# A nanobody against a Bacillus toxoflavin-degrading enzyme domain

The starting design was a 124-residue nanobody directed at a toxoflavin-degrading enzyme domain-containing protein from Bacillus.

Target: MEFRRTDSQSHPNYHFAFNIPNNRFDEVKAWIKDKVVFQTEDGEGEVYFSHIKARSFYFKDPSGNLAEFIARETSPASAERFSIESVLNIGEVNLTAAEVVSTGRKLQRFGIPVRDHSPLREDGFHFMGDYNDGAFLLLGPNGRRWIFSDQHAEFHPLSVIVNGTIRIEADGKGGIDIRRSQPS

Starting nanobody: EVQLVESGGGLVQPGGSLRLSCAASGRIFRLFSQGWYRQAPGKGRELVAGIDAGFDSTGYADSVKGRFTISRDNAKNTLYLQMNSLRPEDTAVYYCAFADFYGNFEDLENADYWGQGTLVTVSS

Co-folded model of the target and the binder:
Amino acid sequence: MEFRRTDSQSHPNYHFAFNIPNNRFDEVKAWIKDKVVFQTEDGEGEVYFSHIKARSFYFKDPSGNLAEFIARETSPASAERFSIESVLNIGEVNLTAAEVVSTGRKLQRFGIPVRDHSPLREDGFHFMGDYNDGAFLLLGPNGRRWIFSDQHAEFHPLSVIVNGTIRIEADGKGGIDIRRSQPS
Amino acid sequence: EVQLVESGGGLVQPGGSLRLSCAASGRIFRLFSQGWYRQAPGKGRELVAGIDAGFDSTGYADSVKGRFTISRDNAKNTLYLQMNSLRPEDTAVYYCAFADFYGNFEDLENADYWGQGTLVTVSS
């Protein structure tokens, strides 16, 4: 009988959103209803964000991450009935950093702007990306609550490649490394 | 839409207390950062106290720390400001404000929803 150390820690938690066709929100919500644990905020199971003209609902995936489907008016419509293959792309990924302002400035130097051009703040939650791309890094500090949940942003390992050329790596301790995705 | 109605203002002697209420109607209460602003005669509005929705944490202006307490009751959709040890300098119209964004304190400066205000007068 061998002793094995448990390498499993408390499960990492992430937040990410998937873009869906702009005309399929109610169909997607109905399709997934019995497959996931829906999340609510004050008893409401969905939200409309008027400033970006988008509808969202939230759920826990099987690993306990906070997932979201978001239908943006700027996203294409689909003539096909919804299936899982109809998911357009990843629209949002949470990026938790110990040094929010410093990290945001690095992202800007790599051509990833603050969506609304607002100032970076250490206690702020910033959508990093071009408004018209519909894809964003959600940059913020440790401990900030994610809406539609009682989950909070934590430091966890994460790798993201933006536009195939910019690698962003979270070390799980609040450190963020940003570099071009070219071998040396 | 969200409508905000303040109440609880009035005339009080220095050292006295008042509790302000802000009843909110409409949408999801916890999505909003919420706060109290005040405006003294001839002055601009200033933030008094706020709740950051993202951290569910409170902040206070230096002039009111230790005397004022902000709180909320999500079941009643009501924001409160307990004001103790009132001073003549606290005389102002008090406004509640809700930001329609993801909970940053700076969003309260650009809040989408404001009440009409309630007058607090602190006078001997």
């Amino acid at each position: 009988m061998e002793f094995r150390r448990t390498d499993s820690q408390s499960h990492p938690n992430y937040h990410f959103a998937f873009n869906i066709p702009n005309n399929r929100f109610d169909e997607v919500k109905a399709w997934i209803k019995d497959k996931v644990v829906f999340q609510t905020e004050d008893g409401e199971g969905e939200v409309y964000f008027s400033h970006i003209k988008a509808r969202s609902f939230y759920f826990k995936d099987p690993s306990g991450n906070l997932a979201e489907f978001i239908a943006r008016e700027t996203s294409p419509a689909s003539a096909e009935r919804f299936s899982i293959e109809s998911v357009l792309n990843i629209g949002e990924v949470n990026l938790t950093a110990a040094e929010v302002v410093s990290t945001g400035r690095k992202l800007q130097r790599f051509g990833i702007p603050v969506r609304d051009h607002s100032p970076l703040r250490e206690d702020g939650f910033h959508f990093m990306g071009d408004y018209n791309d519909g894809a964003f890094l959600l940059l913020g500090p440790n401990g900030r609550r994610w809406i539609f949940s009682d989950q909070h942003a934590e430091f966890h390992p994460l790798s993201v490649i933006v536009n195939g050329t910019i690698r962003i790596e979270a070390d799980g301790k609040g450190g963020i490394d940003i570099r071009r995705s070219q071998p040396s | 839409e969200v409508q905000l109605v303040e109440s609880g203002g009035g005339l009080v002697q220095p050292g006295g207390s008042l509790r302000l209420s802000c009843a909110a109607s409409g949408r999801i209460f916890r999505l909003f950062s919420q706060g109290w602003y005040r405006q003294a005669p001839g002055k601009g509005r200033e933030l008094v106290a706020g709740i950051d929705a993202g951290f569910d944490s409170t902040g206070y202006a230096d002039s009111v720390k230790g005397r004022f307490t902000i709180s909320r009751d999500n079941a009643k959709n009501t924001l409160y400001l307990q004001m103790n040890s009132l001073r003549p300098e606290d005389t102002a119209v008090y406004y509640c404000a809700f930001a329609d964004f993801y909970g940053n304190f700076e969003d309260l400066e650009n809040a989408d929803y404001w009440g009409q205000g309630t007058l607090v007068t602190v006078s001997s």

Numbering runs sequentially along each chain, not by an antibody scheme. Every structure and outcome here was computed, not measured in a laboratory.

In CDR1, Ile28 lay against target Glu44, Arg30 formed a salt bridge with Glu41, and Leu31 touched Glu41, Val47, Ile147 and Phe148. In CDR2, Phe55 rested on target Pro141 and Arg144. In CDR3, Phe101 met target His51, Tyr102 met Phe125 and Ile147, and Asn104 and Glu106 engaged Arg121. This design was the first lead.

## Round 1: Arg30Ile

Arg30Ile gave a poorer predicted binder than the current lead. Arginine had paired with target Glu41 and touched Asp42, despite the like charge of Arg145 nearby. Isoleucine left no reliable pose, suggesting that this acidic edge favored a positive side chain.

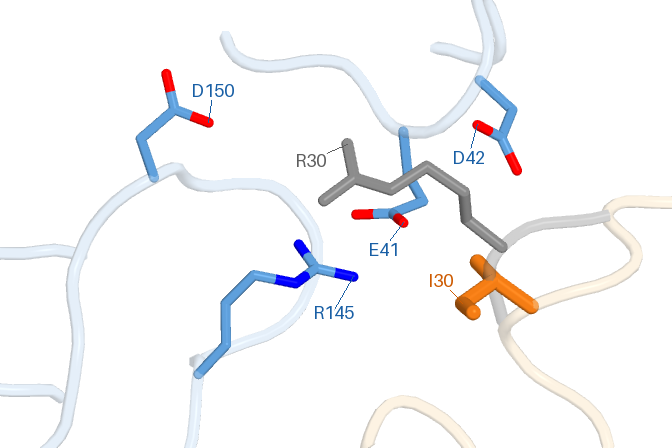
Arg30Ile near target Glu41, Asp42 and Arg145, with the old side chain gray, the new one orange and target residues blue. Dashes in these pictures mark polar contacts in a single prediction; the text goes by what most predictions agree on, which may be fewer bonds.

## Round 2: Gly54Ile

Gly54Ile was expected to make no difference to binding. Glycine in CDR2 had only grazed target Arg144 and Arg145, whereas isoleucine settled against Arg145 and Ile147. The added contact brought no evident gain, and glycine stayed.

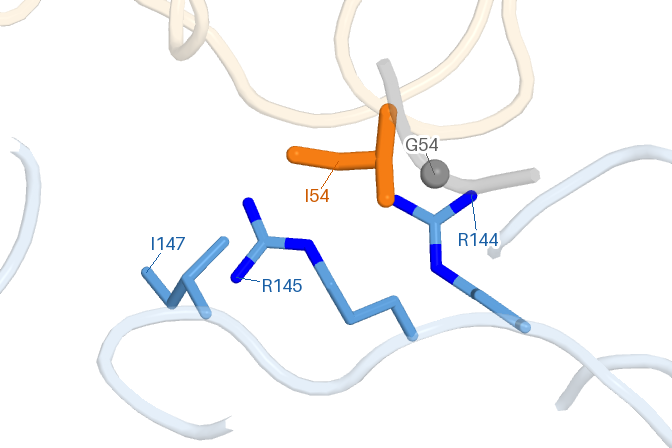
Gly54Ile beside target Arg144, Arg145 and Ile147.

## Round 3: Asp52Thr and Gly54Leu

With Asp52Thr and Gly54Leu introduced, predicted affinity fell. Both original CDR2 residues had brushed target Arg144, and the variant could not be placed with confidence. Losing a negative charge near arginine may have hurt, but the two effects could not be separated.

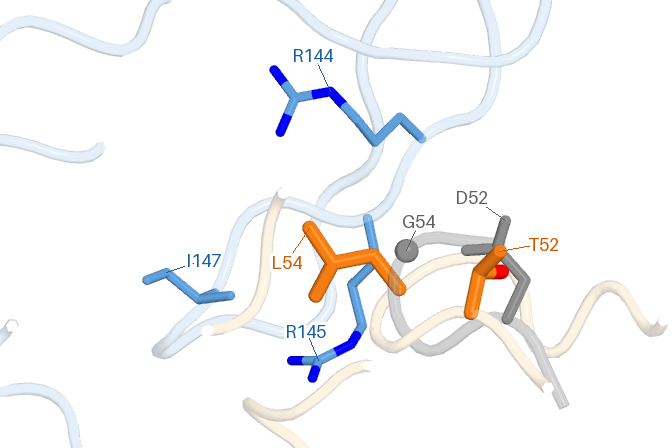
Asp52Thr and Gly54Leu near target Arg144, Arg145 and Ile147.

## Round 4: Gly54Tyr and Tyr102Ile

Once Gly54Tyr and Tyr102Ile were introduced, the nanobody became a weaker binder in the model. Tyr102 had lain against target Phe125 and Ile147, and no dependable pose survived the change. Either losing that ring or crowding position 54 could have been responsible.

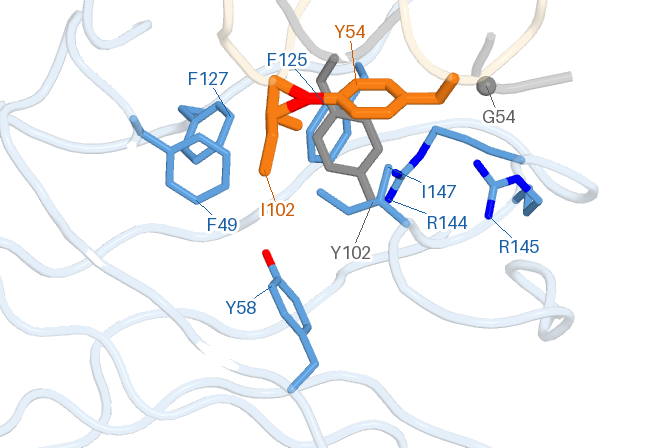
Gly54Tyr and Tyr102Ile among target Phe125, Arg144, Arg145 and Ile147.

## Round 5: Arg30Glu and Ala53Glu

Introducing Arg30Glu and Ala53Glu lowered the expected affinity. Ala53 had made no stable contact, while the reversal at position 30 put an acid where arginine had faced target Glu41 and Asp42. The pose became uncertain, consistent with round 1, although Glu53 may have contributed.

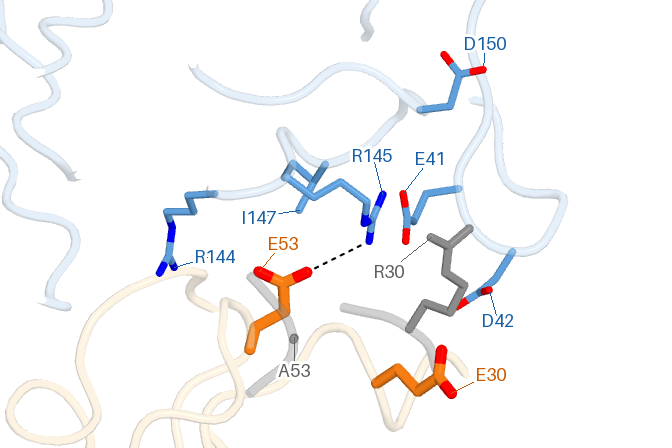
Arg30Glu and Ala53Glu with target Glu41, Asp42, Arg144 and Arg145.

## Round 6: Leu31Ile and Phe101Tyr

Leu31Ile with Phe101Tyr made a better predicted binder, and both were kept. Ile31 retained target Glu41 and Ile147 but released Val47 and Phe148. Where Phe101 had touched only His51, tyrosine also reached Phe49, Ile52 and Phe127 and hydrogen-bonded to Glu92. Binder Asp100 gained contacts with Phe49 and His51. A ring with a polar tip plausibly suited this pocket, though neither substitution was tested alone.

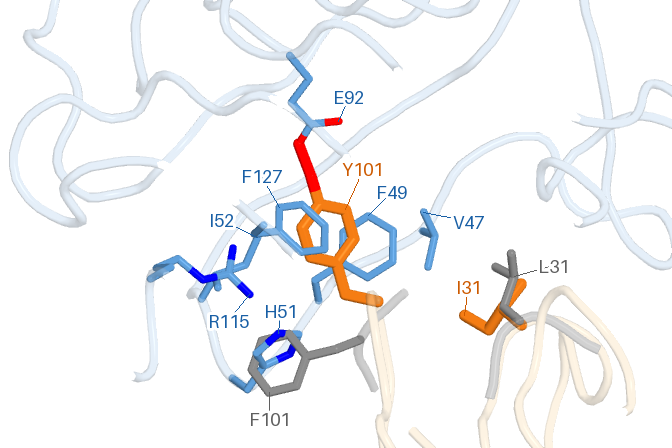
Leu31Ile and Phe101Tyr near target Val47, Phe49, His51 and Glu92, with the old binder laid onto the new pose.

## Round 7: Phe55Thr and Tyr113Asn

Phe55Thr and Tyr113Asn left modelled binding about the same. Thr55 kept target Arg144 but lost Gly143, and Asn113 gave up a glancing contact with Ser50. Binder Asp100 rearranged around Ser50. Neither ring seemed essential at this stage, and the lead stood.

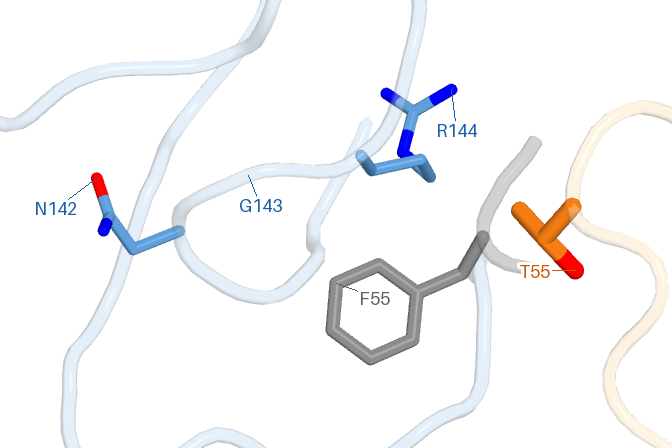
Phe55Thr beside target Asn142, Gly143 and Arg144.

## Round 8: Leu108Pro and Asn110Asp

With Leu108Pro and Asn110Asp in CDR3, computed affinity rose, and the pair was carried forward. Neither original residue had held the target, and the only direct change brought Asp110 near the like-charged target Asp116. Those contacts did not explain the gain. Proline may have reshaped the loop: binder Tyr101 shifted toward the backbone of target Arg145, while Tyr102 picked up Phe49.

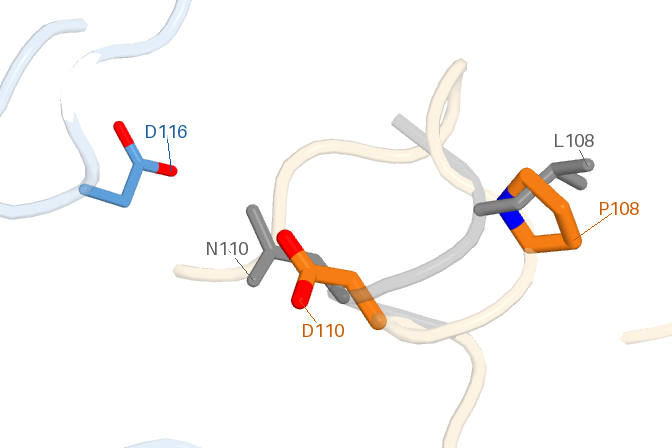
Leu108Pro and Asn110Asp with target Asp116.

## Round 9: Tyr101Lys and Asn104Gly

Tyr101Lys and Asn104Gly turned the design into a far weaker predicted binder, with no trustworthy pose. Tyr101 had nestled against target Phe125, Arg144 and Ile147, hydrogen-bonding to Arg144 and the Arg145 backbone, whereas Asn104 only skimmed Asp116 and Ser118. Lysine beside arginines was the likelier cause, though glycine could also have loosened the loop.

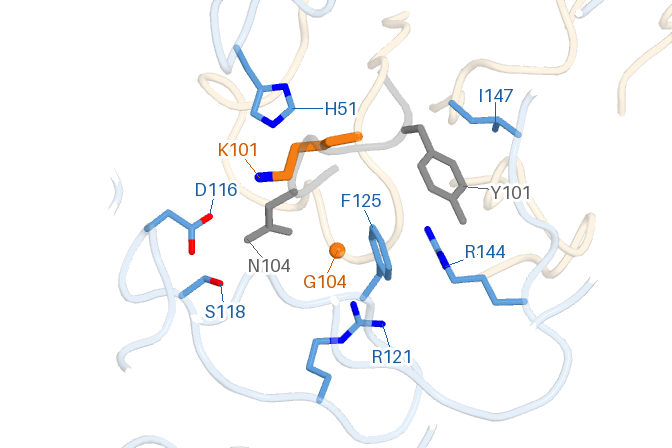
Tyr101Lys and Asn104Gly near target Asp116, Phe125 and Arg144, with the variant laid onto the earlier pose.

## Round 10: Tyr101Ser

Introducing Tyr101Ser lowered the modelled affinity. Serine scarcely reached target Phe125 and lost tyrosine's other contacts. A hydroxyl alone was evidently insufficient without the ring to fill the space and position it.

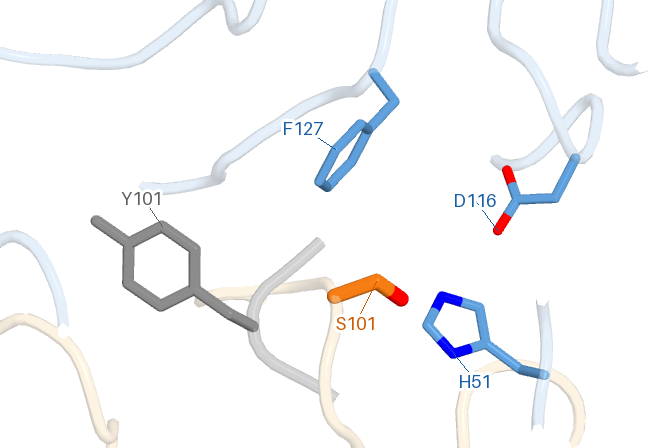
Tyr101Ser with target His51, Asp116 and Phe127, the old binder laid onto the new pose.

## Round 11: Glu106Tyr

Glu106Tyr was expected to outperform the current lead and replaced it. Glutamate had by then only a marginal contact with target Arg121. Tyrosine lay against Pro119 and Arg121 and hydrogen-bonded to the latter, offering a broad face that suits both proline and arginine. Binder Asp52 and Ser57 also engaged Arg121, through a salt bridge and a hydrogen bond respectively.

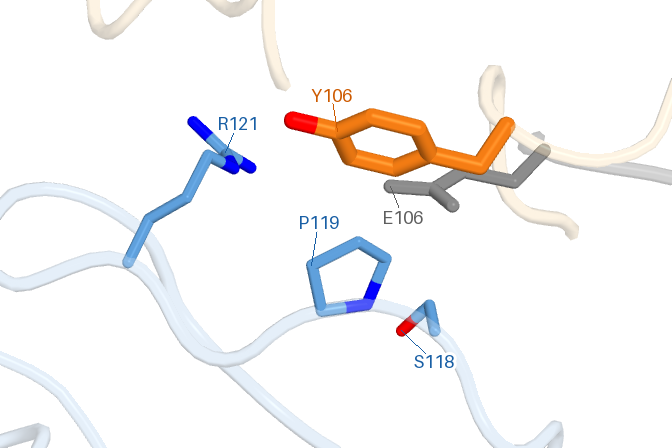
Glu106Tyr beside target Ser118, Pro119 and Arg121, with the old binder laid onto the new pose.

## Round 12: Ile28Leu

Ile28Leu was predicted to improve binding and was retained. Leucine kept the contacts with target Glu41 and Glu44, added Val47, and formed a hydrogen bond from its backbone to Asp42. Branching farther from the main chain apparently fitted this edge better.

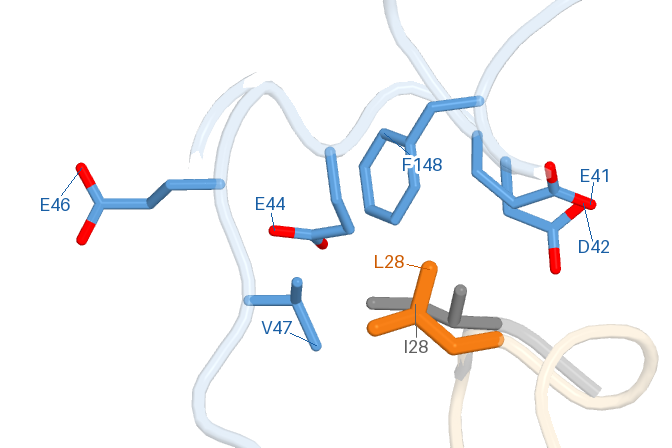
Ile28Leu among target Glu41, Asp42, Glu44 and Val47.

## Round 13: Ser33Asn

With Ser33Asn introduced, expected affinity dropped. Neither residue contacted the target consistently, so the effect was presumably indirect. Binder Asp52 left target Phe125 and switched its salt bridge from Arg121 to Arg144, suggesting that CDR2 had been displaced.

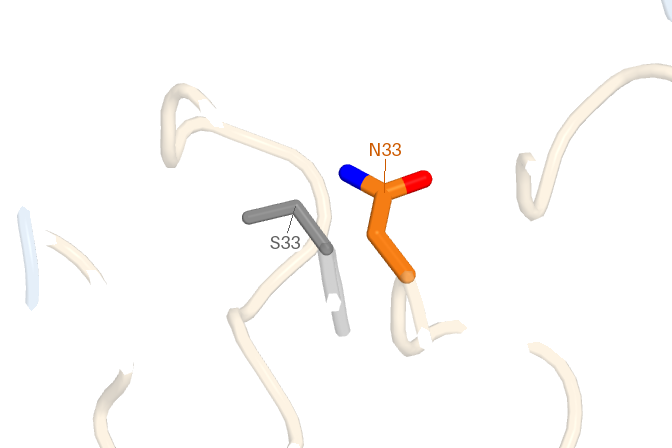
Ser33Asn, with no target residue close enough to be drawn.

## Round 14: Phe55Tyr and Tyr106Arg

After Phe55Tyr and Tyr106Arg, the design was predicted to bind more weakly. Tyr55 kept target Arg144 but traded Gly124 and Phe125 for a hydrogen bond to the Asp123 backbone. Arg106 lost Pro119 and set a positive charge against Arg121, whose salt bridge with binder Asp52 disappeared. Repulsion was a plausible cause, but was not isolated.

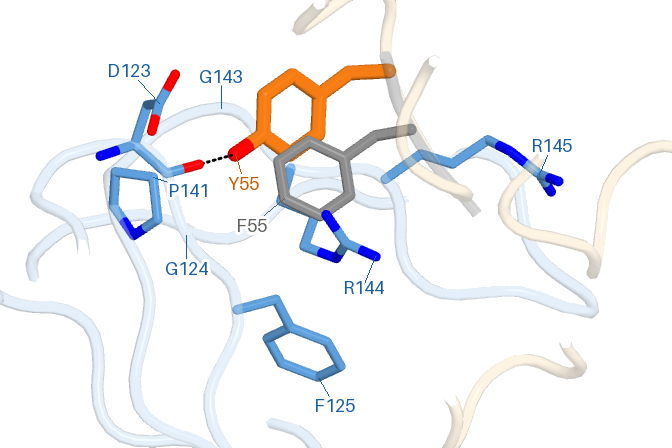
Phe55Tyr near target Asp123, Gly124, Phe125 and Arg144.

## Round 15: Ala53Pro

Introducing Ala53Pro raised the computed affinity, giving a new lead. Alanine had just brushed target Phe125, while proline sat against it. Proline rings pair well with aromatic faces, and this one may also have steadied CDR2.

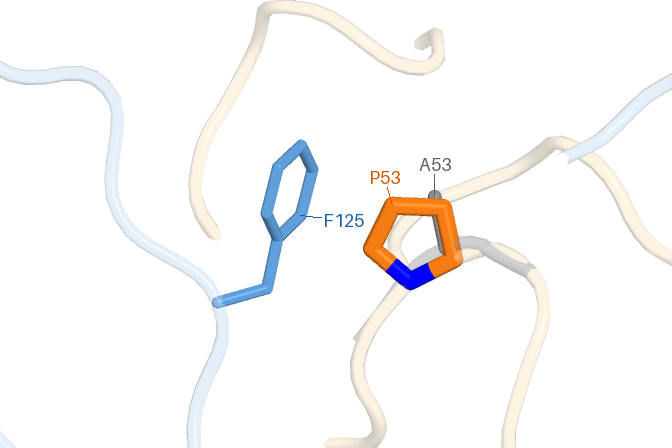
Ala53Pro beside target Phe125.

## Round 16: Phe105Tyr and Asp110Ile

Phe105Tyr with Asp110Ile was modelled as a much poorer binder. Tyr105 largely withdrew from target Arg121, where phenylalanine had rested. Ile110 touched Asp116 without the earlier like-charge pairing, but lost His51. Farther away, binder Arg27 and Leu28 lost hydrogen bonds to target Asp42. The disturbance was widespread and could not be assigned to either substitution.

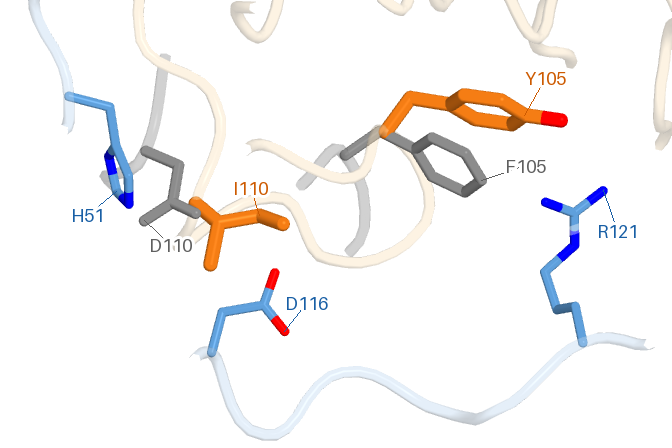
Phe105Tyr and Asp110Ile with target His51, Asp116 and Arg121.

## Round 17: Gly59Asp and Asp112Glu

Gly59Asp and Asp112Glu were expected to strengthen binding, and both were adopted. Asp59 rested on target Arg121, which glycine had hardly reached, and Glu112 preserved the hydrogen bond to Ser50. Binder Arg30 regained its salt bridge with target Glu41. Another acid near Arg121 may have helped, although the shares were unresolved.

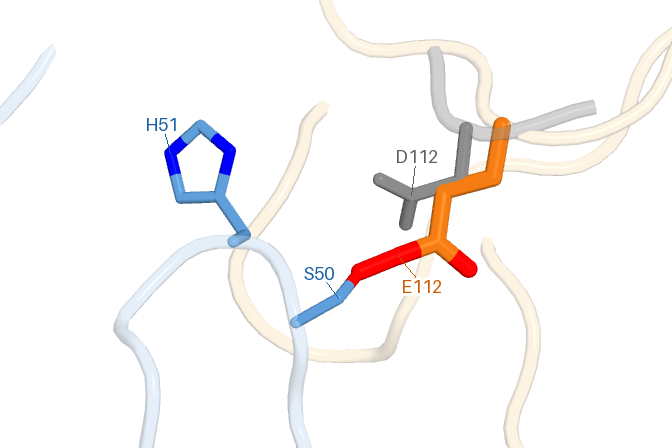
Asp112Glu beside target Ser50 and His51.

## Round 18: Ser57Thr

With Ser57Thr introduced, predicted affinity held steady. Threonine stayed against target Asp123 and bonded to its backbone, but lost serine's hydrogen bonds to the Arg121 and Asp123 side chains. These seemed individually dispensable, and serine remained.

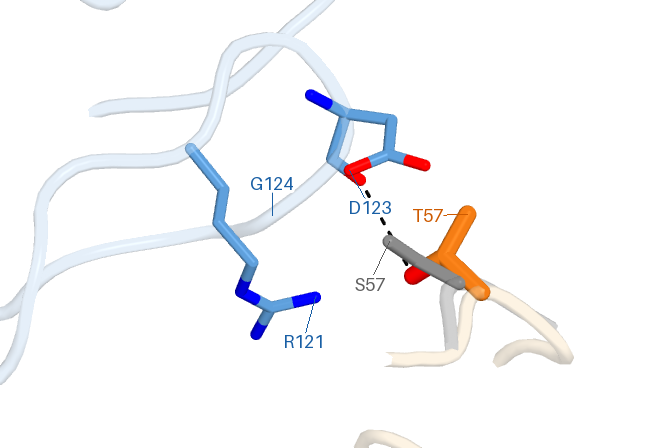
Ser57Thr near target Arg121, Asp123 and Gly124.

## The resulting design

The best design came from round 17 and carried Ile28Leu, Leu31Ile, Ala53Pro, Gly59Asp, Phe101Tyr, Glu106Tyr, Leu108Pro, Asn110Asp and Asp112Glu. Its interface was modelled with confidence, and it was predicted to bind far better than the start.

Final nanobody: EVQLVESGGGLVQPGGSLRLSCAASGRLFRIFSQGWYRQAPGKGRELVAGIDPGFDSTDYADSVKGRFTISRDNAKNTLYLQMNSLRPEDTAVYYCAFADYYGNFYDPEDAEYWGQGTLVTVSS

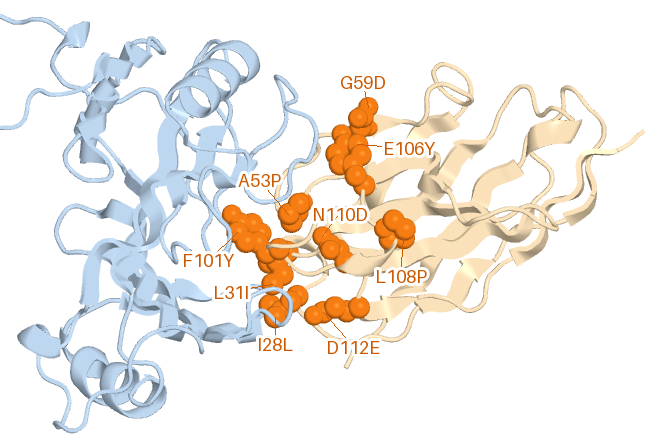
The final complex, with the target pale blue, the binder pale orange and side chains that differ from the start as orange spheres.

## What the predictions favored

At the center, the predictions favored two binder tyrosines. Tyr101 lay among target Phe49, Phe125, Phe127 and Ile147 and bonded to Arg144, while Tyr102 came to occupy the pocket by His51, Ile52 and Glu92. Beside them, binder Asp100 and Glu112 hydrogen-bonded to target Ser50.

Target Arg121 was best met by acids at binder positions 52 and 59 and by Tyr106, which also covered Pro119. Target Phe125 suited proline at 53. The acidic edge from target Glu41 to Glu44 was served by binder Arg27 and Arg30, with leucine at 28 reaching Val47.

The predictions argued against removing Arg30, shrinking Tyr101 or replacing Ser33 with asparagine. Paired substitutions also cautioned, less conclusively, against positive charges at 101 or 106, isoleucine at 102, and changing Phe105 and Asp110 together.